Engineer: The target is an Lrp/AsnC family transcriptional regulator from unclassified Nitrososphaerota, possibly a single domain: MPYLLWCRVGVMPTAFVLVKCEQGTEERIIQDLNRSDSIREVQPTIGHYDLIAKITSPSTEHINDIIEEIQRDDKVHLAQVLLRMNQIVEAT

The starting nanobody, numbered sequentially like the target, is: QVQLQESGGGLVQAGGSLRLSCVASGRTADIDAYVWFRQAPGKERKFVAAIVGTDEIYAESVKGRFTISRDNAKNTVHLQMNSLKPEDTAVYYCHSRDSSTGEDYWGKGTQVTVSS

Folding the sequences together gives this model.
């Protein structure tokens, strides 16, 4: 196998974050979040919260920074971690 | 240490119903949230539903079809799945959050297959 590219398997911190936002701003906030490479998925939710965002990043500190950035939006009332996990990803 | 065990999966025709269960055992006193995820072949795990305290949260894709509930006396969470579609075919995973340690726990999954 002379050209097998070695794929380094990495473990990347991941957080699922629940977001409560001002009514009517959900679609704009989803669009803003989808511009970030670290936001793997954003979807609307039903219930006490309006959105759930999946954040994957090389470090827990970077995930915390992203959560703080989400909270800086003046239409975001709360961003709260639902759970954290490690996701296995291929190295590039 | 918390152990999670899912059950109730199986094969069902579209339009049918299944009820999944997840039993937590071990040090369960500080679990404050249960979450259901699902993973279709070749896809990433996707959020389905959560119960945080008494607050129920659902993915929009399961709105009105799925209901999450918990039975604290039995340390069990359920996912009632109605009006099932082939797109609901996946392995369903239970996950819990320990509020005192911030640790997360996983079940091994239960297969749900919805035939058209």
């Amino acid at each position: 196998m002379p050209y097998l590219l070695w794929c380094r398997v990495g473990v990347m911190p991941t957080a699922f974050v629940l977001v409560k936002c001002e009514q009517g701003t959900e679609e704009r906030i989803i669009q803003d979040l989808n511009r970030s490479d670290s936001i793997r998925e954003v979807q609307p939710t039903i219930g006490h919260y309006d959105l759930i965002a999946k954040i994957t990043s090389p470090s827990t500190e970077h995930i915390n920074d992203i959560i703080e950035e989400i909270q800086r939006d003046d239409k975001v009332h709360l961003a709260q971690v639902l759970l954290r996990m490690n996701q296995i990803v291929e190295a590039t | 240490q918390v152990q999670l065990q899912e059950s109730g999966g199986g094969l069902v025709q579209a339009g049918g119903s299944l009820r999944l269960s997840c039993v937590a055992s071990g040090r369960t006193a500080d679990i404050d949230a249960y979450v259901w995820f699902r993973q279709a072949p070749g896809k990433e795990r996707k959020f389905v539903a959560a119960i945080v305290g008494t607050d129920e949260i659902y993915a929009e894709s399961v709105k009105g079809r799925f209901t999450i509930s918990r039975d604290n006396a039995k340390n069990t969470v359920h996912l009632q799945m109605n009006s099932l579609k082939p797109e609901d075919t996946a392995v369903y995973y239970c996950h819990s959050r320990d509020s005192s340690t911030g640790e997360d726990y996983w079940g091994k999954g239960t297969q749900v297959t919805v035939s058209s």

Analyst: Structures and outcomes alike are computed rather than measured, with each swap's effect inferred from how a model rates the interface.

Engineer: What does Y58T do in the binder's CDR2?

Analyst: It underperforms badly in silico. Tyr58 makes a backbone-to-backbone hydrogen bond with target Ile46, while the variant has no reliable docked position. Threonine can offer the same backbone atoms, so that bond doesn't explain the drop.

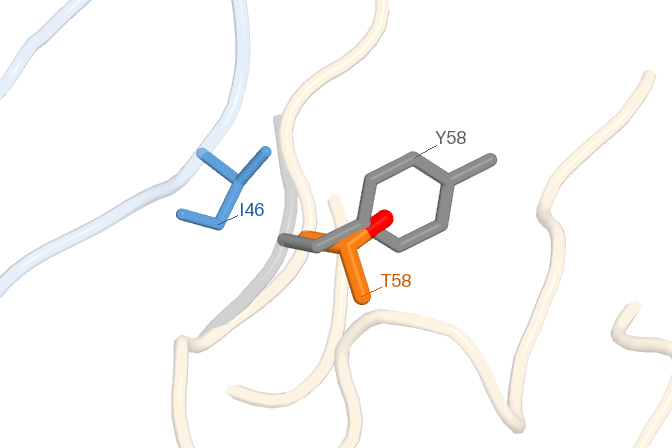
Y58T laid onto the earlier pose near target Ile46, with the old side chain gray, the new one orange and the target blue. Throughout, dashed lines are the polar contacts of just the one model drawn; the description keeps to bonds found in a majority of the models.

Engineer: What about D55P with E56K, also in CDR2?

Analyst: The modelled interface deteriorates sharply. Asp55 rests against target His48 and Glu56 grazes Ile46, Gly47 and His48, but the variant cannot be placed confidently. Either the added rigidity or the charge reversal could be responsible.

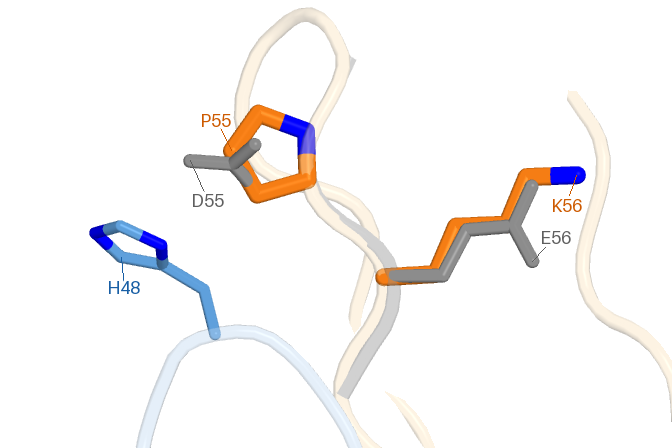
D55P and E56K laid onto the earlier pose near target His48.

Engineer: And I57L with Y58F?

Analyst: Predicted affinity falls. Ile57 packs against target Leu18, Thr45 and Tyr49, whereas leucine misses Leu18, and Phe58 lacks the backbone bond to Ile46. Despite some new contacts, binder Lys46 also loses its salt bridge to target Glu41, and binder Glu60 its backbone bond to Pro44. These similar side chains appear to shift the fit.

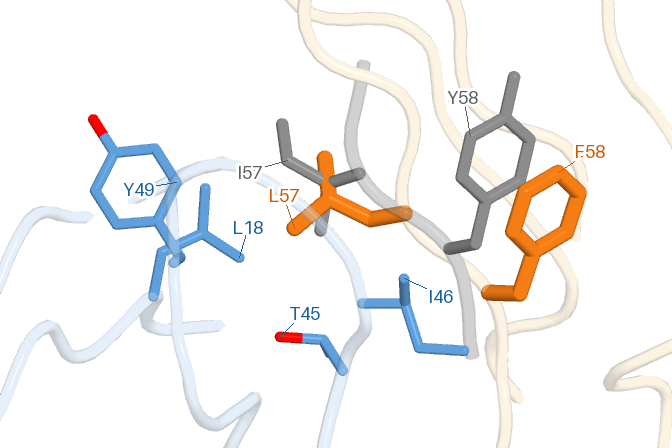
I57L and Y58F beside target Leu18, Thr45, Ile46 and Tyr49.

Engineer: How does D98L fare in CDR3?

Analyst: It is level by the score. Neither aspartate nor leucine keeps steady contact with the target, which probably explains the tolerance. The starting design stays.

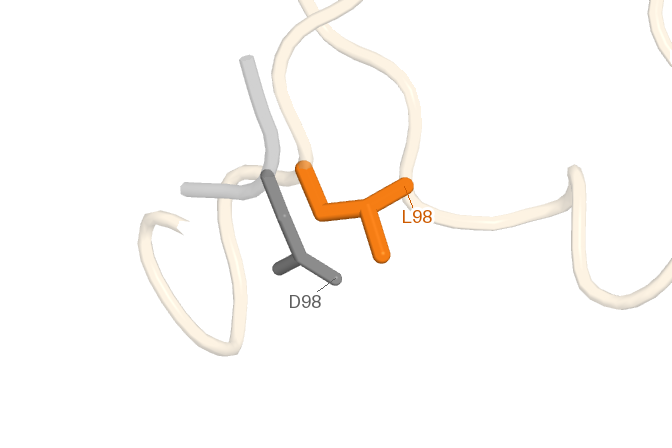
D98L, with no target residue close enough to draw.

Engineer: What happens with I57H in CDR2 and D104E in CDR3?

Analyst: The pair is computed to be very unfavorable. Ile57's packing and Asp104's contacts with target Leu83 and Arg84 give way to an uncertain docking. Polar histidine may suit the Leu18 patch poorly, but the longer glutamate could also contribute.

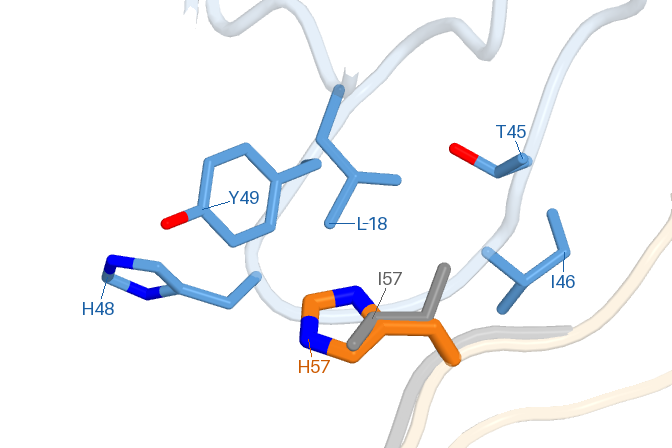
I57H laid onto the earlier pose near target Leu18, Thr45 and Tyr49.

Engineer: What do E103P and D104N do in CDR3?

Analyst: Predicted affinity rises, making this the best design so far. Position 103 has no steady contact before or after, and Asn104 only brushes target Leu83, where Asp104 packed against Leu83 and Arg84. Contacts don't explain the gain. Removing two negative charges or stiffening the loop might, and both swaps carry forward.

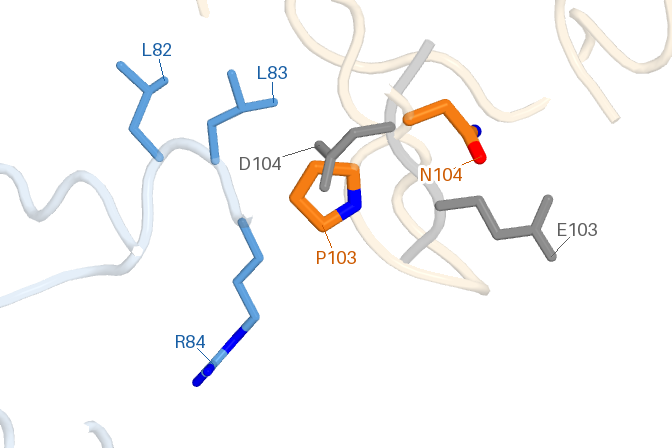
E103P and D104N near target Leu82, Leu83 and Arg84.

Engineer: On that background, what about I57L with Y58N in CDR2?

Analyst: The variant is inferior by the score. Asn58 keeps the backbone bond to target Ile46, but Leu57 again misses Leu18, and binder Ala50 loses touch with Leu82. Isoleucine's branching may fit better, though leucine isn't isolated here.

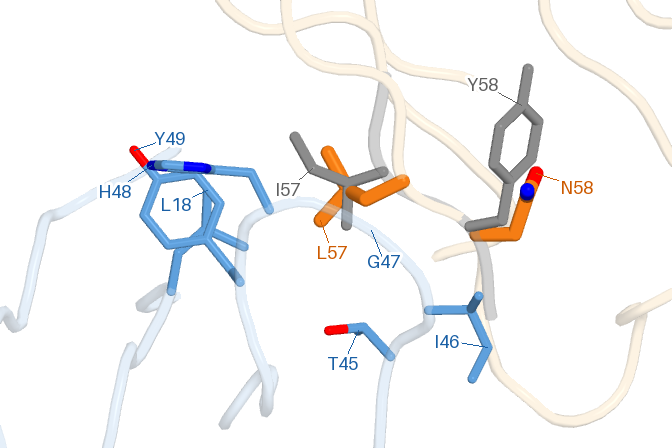
I57L and Y58N beside target Leu18, Thr45, Ile46 and Tyr49.

Engineer: And E56P in the same loop?

Analyst: The modelled interface improves, so Pro56 joins the best design so far. Like glutamate, it only skims target Ile46 and Gly47, but binder Phe47 gains a backbone hydrogen bond to target Gln43. Proline restricts the backbone, so it may hold CDR2 in a useful shape.

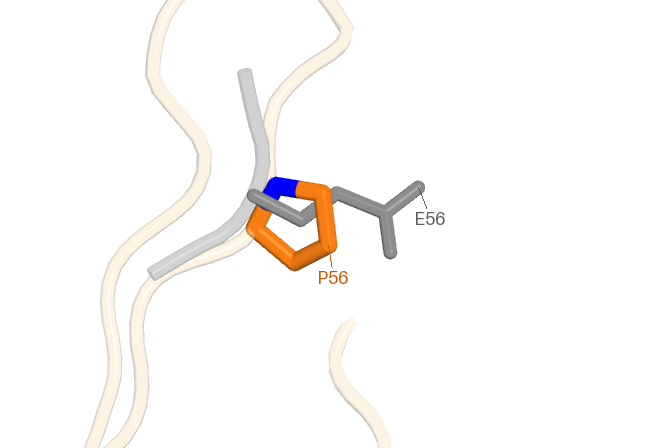
E56P, with no target residue close enough to draw.

Engineer: What comes of P56G with P103L?

Analyst: They underperform in silico. Gly56 touches the target only lightly, Leu103 has no steady contact, and binder Phe47's bond to target Gln43 disappears. That fits a benefit from a stiffer CDR2, although both prolines leave together.

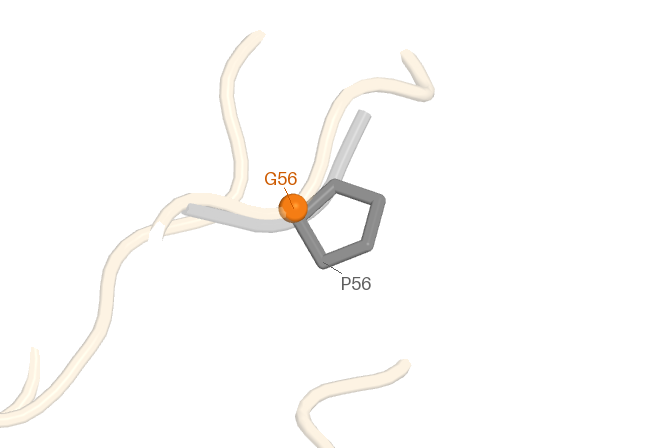
P56G, with no target residue close enough to draw.

Engineer: How about R97Q with P103E, both in CDR3?

Analyst: Predicted affinity falls steeply. Arg97 hydrogen-bonds to the backbone of target Val81 and Leu82 and lies against Leu83. The shorter Gln97 bonds to Arg84's backbone instead, and Glu103 has no steady contact. The lost bonds and the more negative loop may both matter.

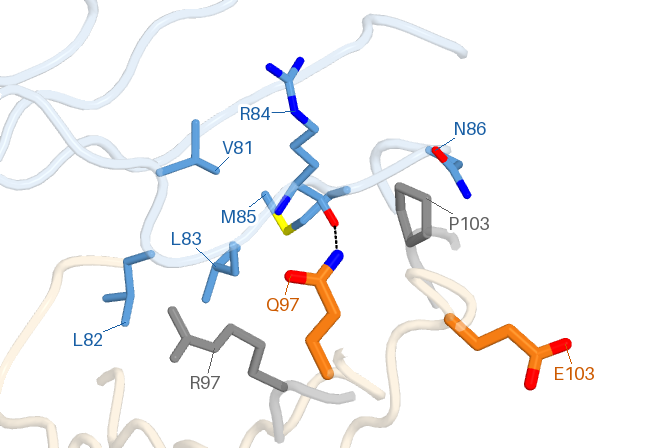
R97Q and P103E near target Val81, Leu82, Leu83 and Arg84.

Engineer: What about I57P with A59N in CDR2?

Analyst: The combination is computed to be unfavorable. Pro57 keeps target Leu18 but gives up Thr45 and Tyr49, while Asn59, like alanine, makes only glancing contact. Binder Phe47 loses its bond to Gln43. New contacts from binder Asp55 and Glu60 apparently don't compensate.

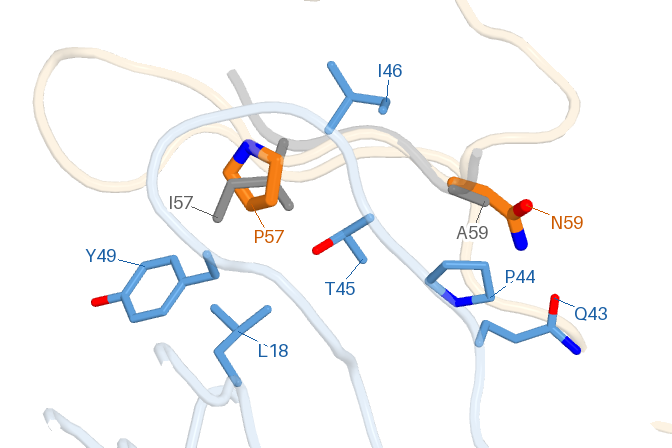
I57P and A59N near target Leu18, Gln43, Pro44, Thr45 and Tyr49.

Engineer: And P103S alone in CDR3?

Analyst: Predicted affinity is essentially unchanged, and Pro103 stays. Neither residue steadily touches the target. Since serine does about as well, proline's rigidity seems dispensable here.

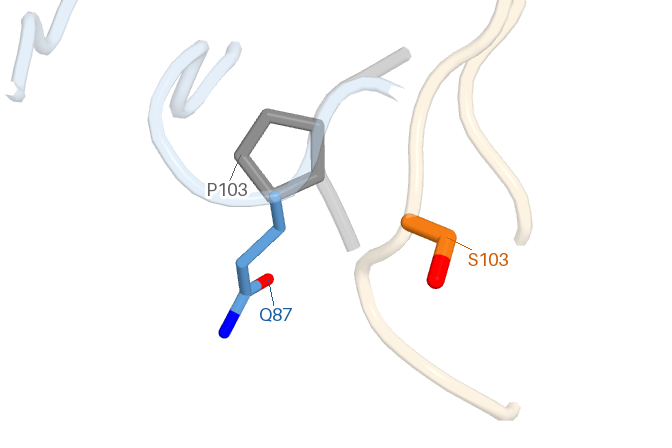
P103S near target Gln87, with the old binder laid onto the new pose.

Engineer: What follows from Y58L in CDR2 with R97I in CDR3?

Analyst: The modelled interface deteriorates. Leu58 preserves the backbone bond to target Ile46. Ile97 packs against Leu82 and Leu83, but its hydrocarbon side chain cannot make arginine's hydrogen bonds, and binder Val35 loses Leu83. Those losses are plausible causes, with Leu58's share unknown.

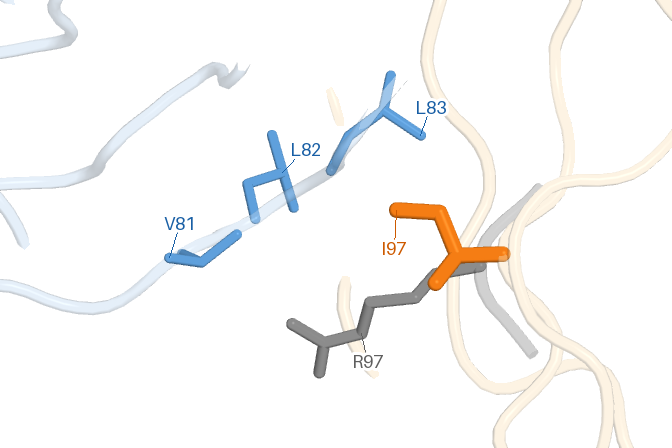
R97I beside target Val81, Leu82 and Leu83.

Engineer: And V52L in CDR2 with R97Q?

Analyst: This variant is inferior by the score. Position 52 trades a faint contact with target Leu82 for one with Gln80. Gln97 keeps Leu83 but again bonds to Arg84's backbone in place of Val81 and Leu82. That recurring shift casts suspicion on glutamine without isolating it.

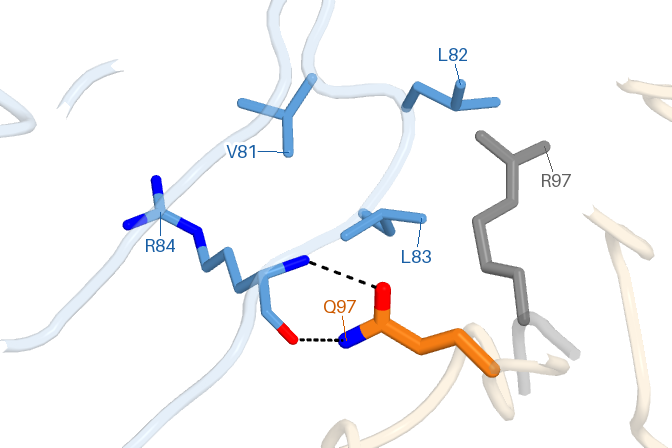
R97Q beside target Val81, Leu82, Leu83 and Arg84.

Engineer: What does Y58T do together with S96Y in CDR3?

Analyst: The pair outperforms in silico, and both enter the best design so far. Thr58 retains the backbone bond to target Ile46, and Tyr96, like serine, hardly reaches Leu83. The gains lie elsewhere: binder Phe47 adds a backbone bond to target Glu41, and binder Glu60 packs against Ile46. Y58T alone fared very poorly in the starting design, so its effect seems to depend on Tyr96, the swaps already adopted, or both.

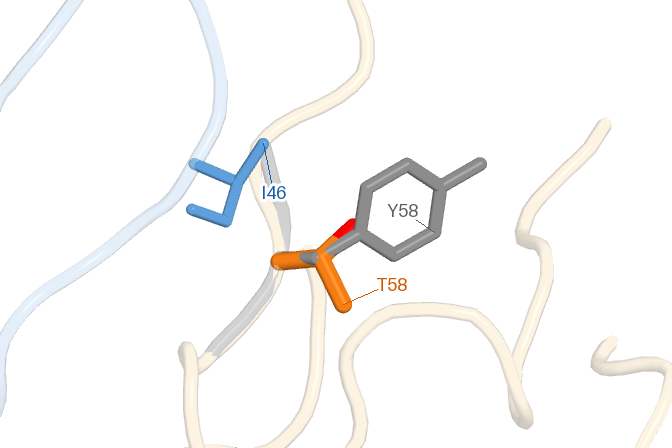
Y58T beside target Ile46.

Engineer: What about I57D in CDR2?

Analyst: Predicted affinity falls. Asp57 contacts target Gly47, His48 and Tyr49, hydrogen-bonding to the backbone of the last two, but abandons Leu18 and Thr45. Binder Arg97 also loses its bond to Leu82. This single swap suggests that nonpolar packing is worth more here than the new polar bonds.

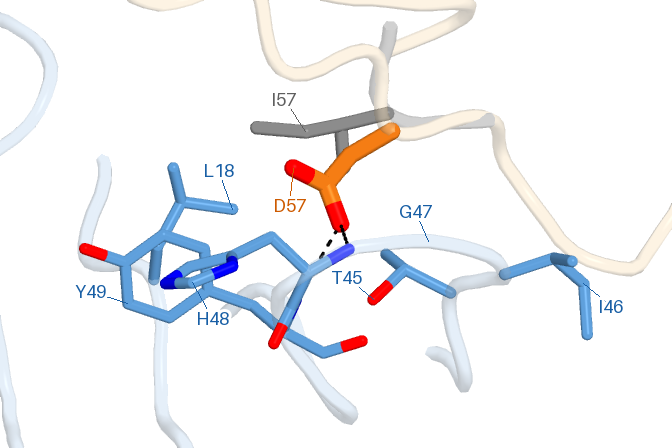
I57D among target Leu18, Thr45, Gly47, His48 and Tyr49.

Engineer: And D55E nearby?

Analyst: It is computed to be about neutral, so Asp55 stays. Aspartate has no steady contact in this background, while the longer glutamate reaches target His48, packing against it and forming a hydrogen bond. The cost of ordering and desolvating that side chain may offset the gain.

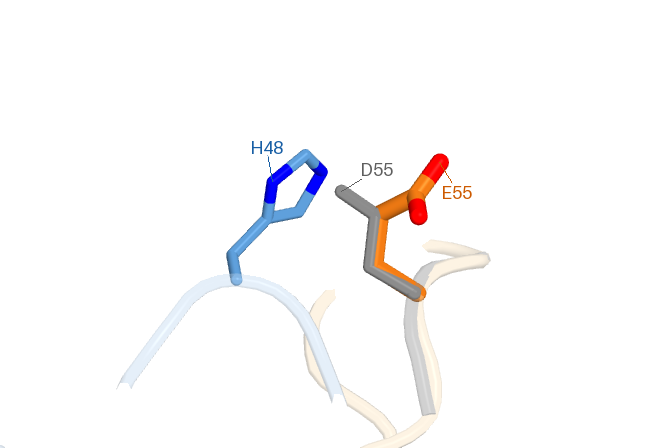
D55E beside target His48.

Engineer: How do A59I in CDR2 and R97T in CDR3 fare?

Analyst: The modelled interface holds roughly steady, and neither is adopted. Thr97 packs against target Leu83 but lacks arginine's bonds to Val81 and Leu82. Ile59 settles against Gln43, which alanine only grazed, and binder Phe47 gains contact with Phe16. The extra packing may balance the lost bonds, so arginine is not indispensable.

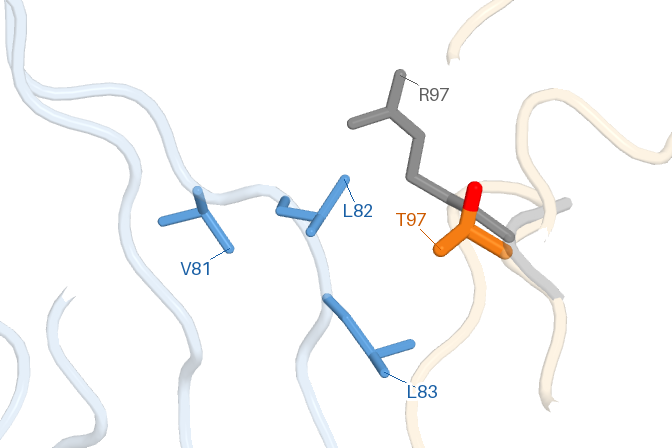
R97T beside target Val81, Leu82 and Leu83.

Engineer: Which design is best overall?

Analyst: The one carrying E56P, Y58T, S96Y, E103P and D104N is far superior to the start by the score, with a confidently predicted interface: QVQLQESGGGLVQAGGSLRLSCVASGRTADIDAYVWFRQAPGKERKFVAAIVGTDPITAESVKGRFTISRDNAKNTVHLQMNSLKPEDTAVYYCHYRDSSTGPNYWGKGTQVTVSS

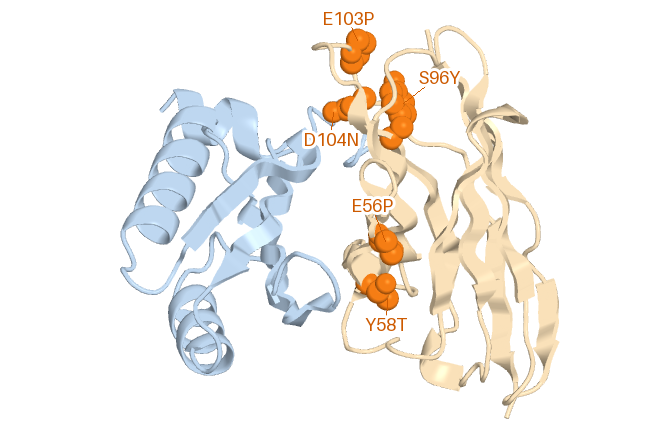
The whole final complex, with the target pale blue, the binder pale orange and side chains that differ from the start as orange spheres.

Engineer: What does this target want from a binder?

Analyst: The predictions favor nonpolar cover for its strands. Binder Val35, Phe37, Phe47, His95 and Trp106 together cover target Phe16, Ile52, Leu82, Leu83 and Met85. Binder Glu44 forms salt bridges with target Arg40 and Lys54, and the backbones of binder Phe47, Thr58 and Glu60 bond along the target's Glu41 to Ile46 stretch. Apart from Thr58, these positions are never varied, so their importance is inferred from contacts.

Among the varied positions, the predictions favor branched, nonpolar Ile57 against target Leu18, Thr45 and Tyr49, with rigid Pro56 beside it. In CDR3 they generally favor long, hydrogen-bonding Arg97 reaching the backbone of target Val81 and Leu82, and uncharged residues at 103 and 104, where Asn104 ends up bonded to target Arg84's backbone. Thr58 and Tyr96 are supported only as a pair.

They argue against aspartate at 57, and against combinations that thin Ile57's packing or put glutamine at 97. An added contact, as with Glu55, need not raise predicted affinity, while a residue that scarcely meets the target, like Pro56, can.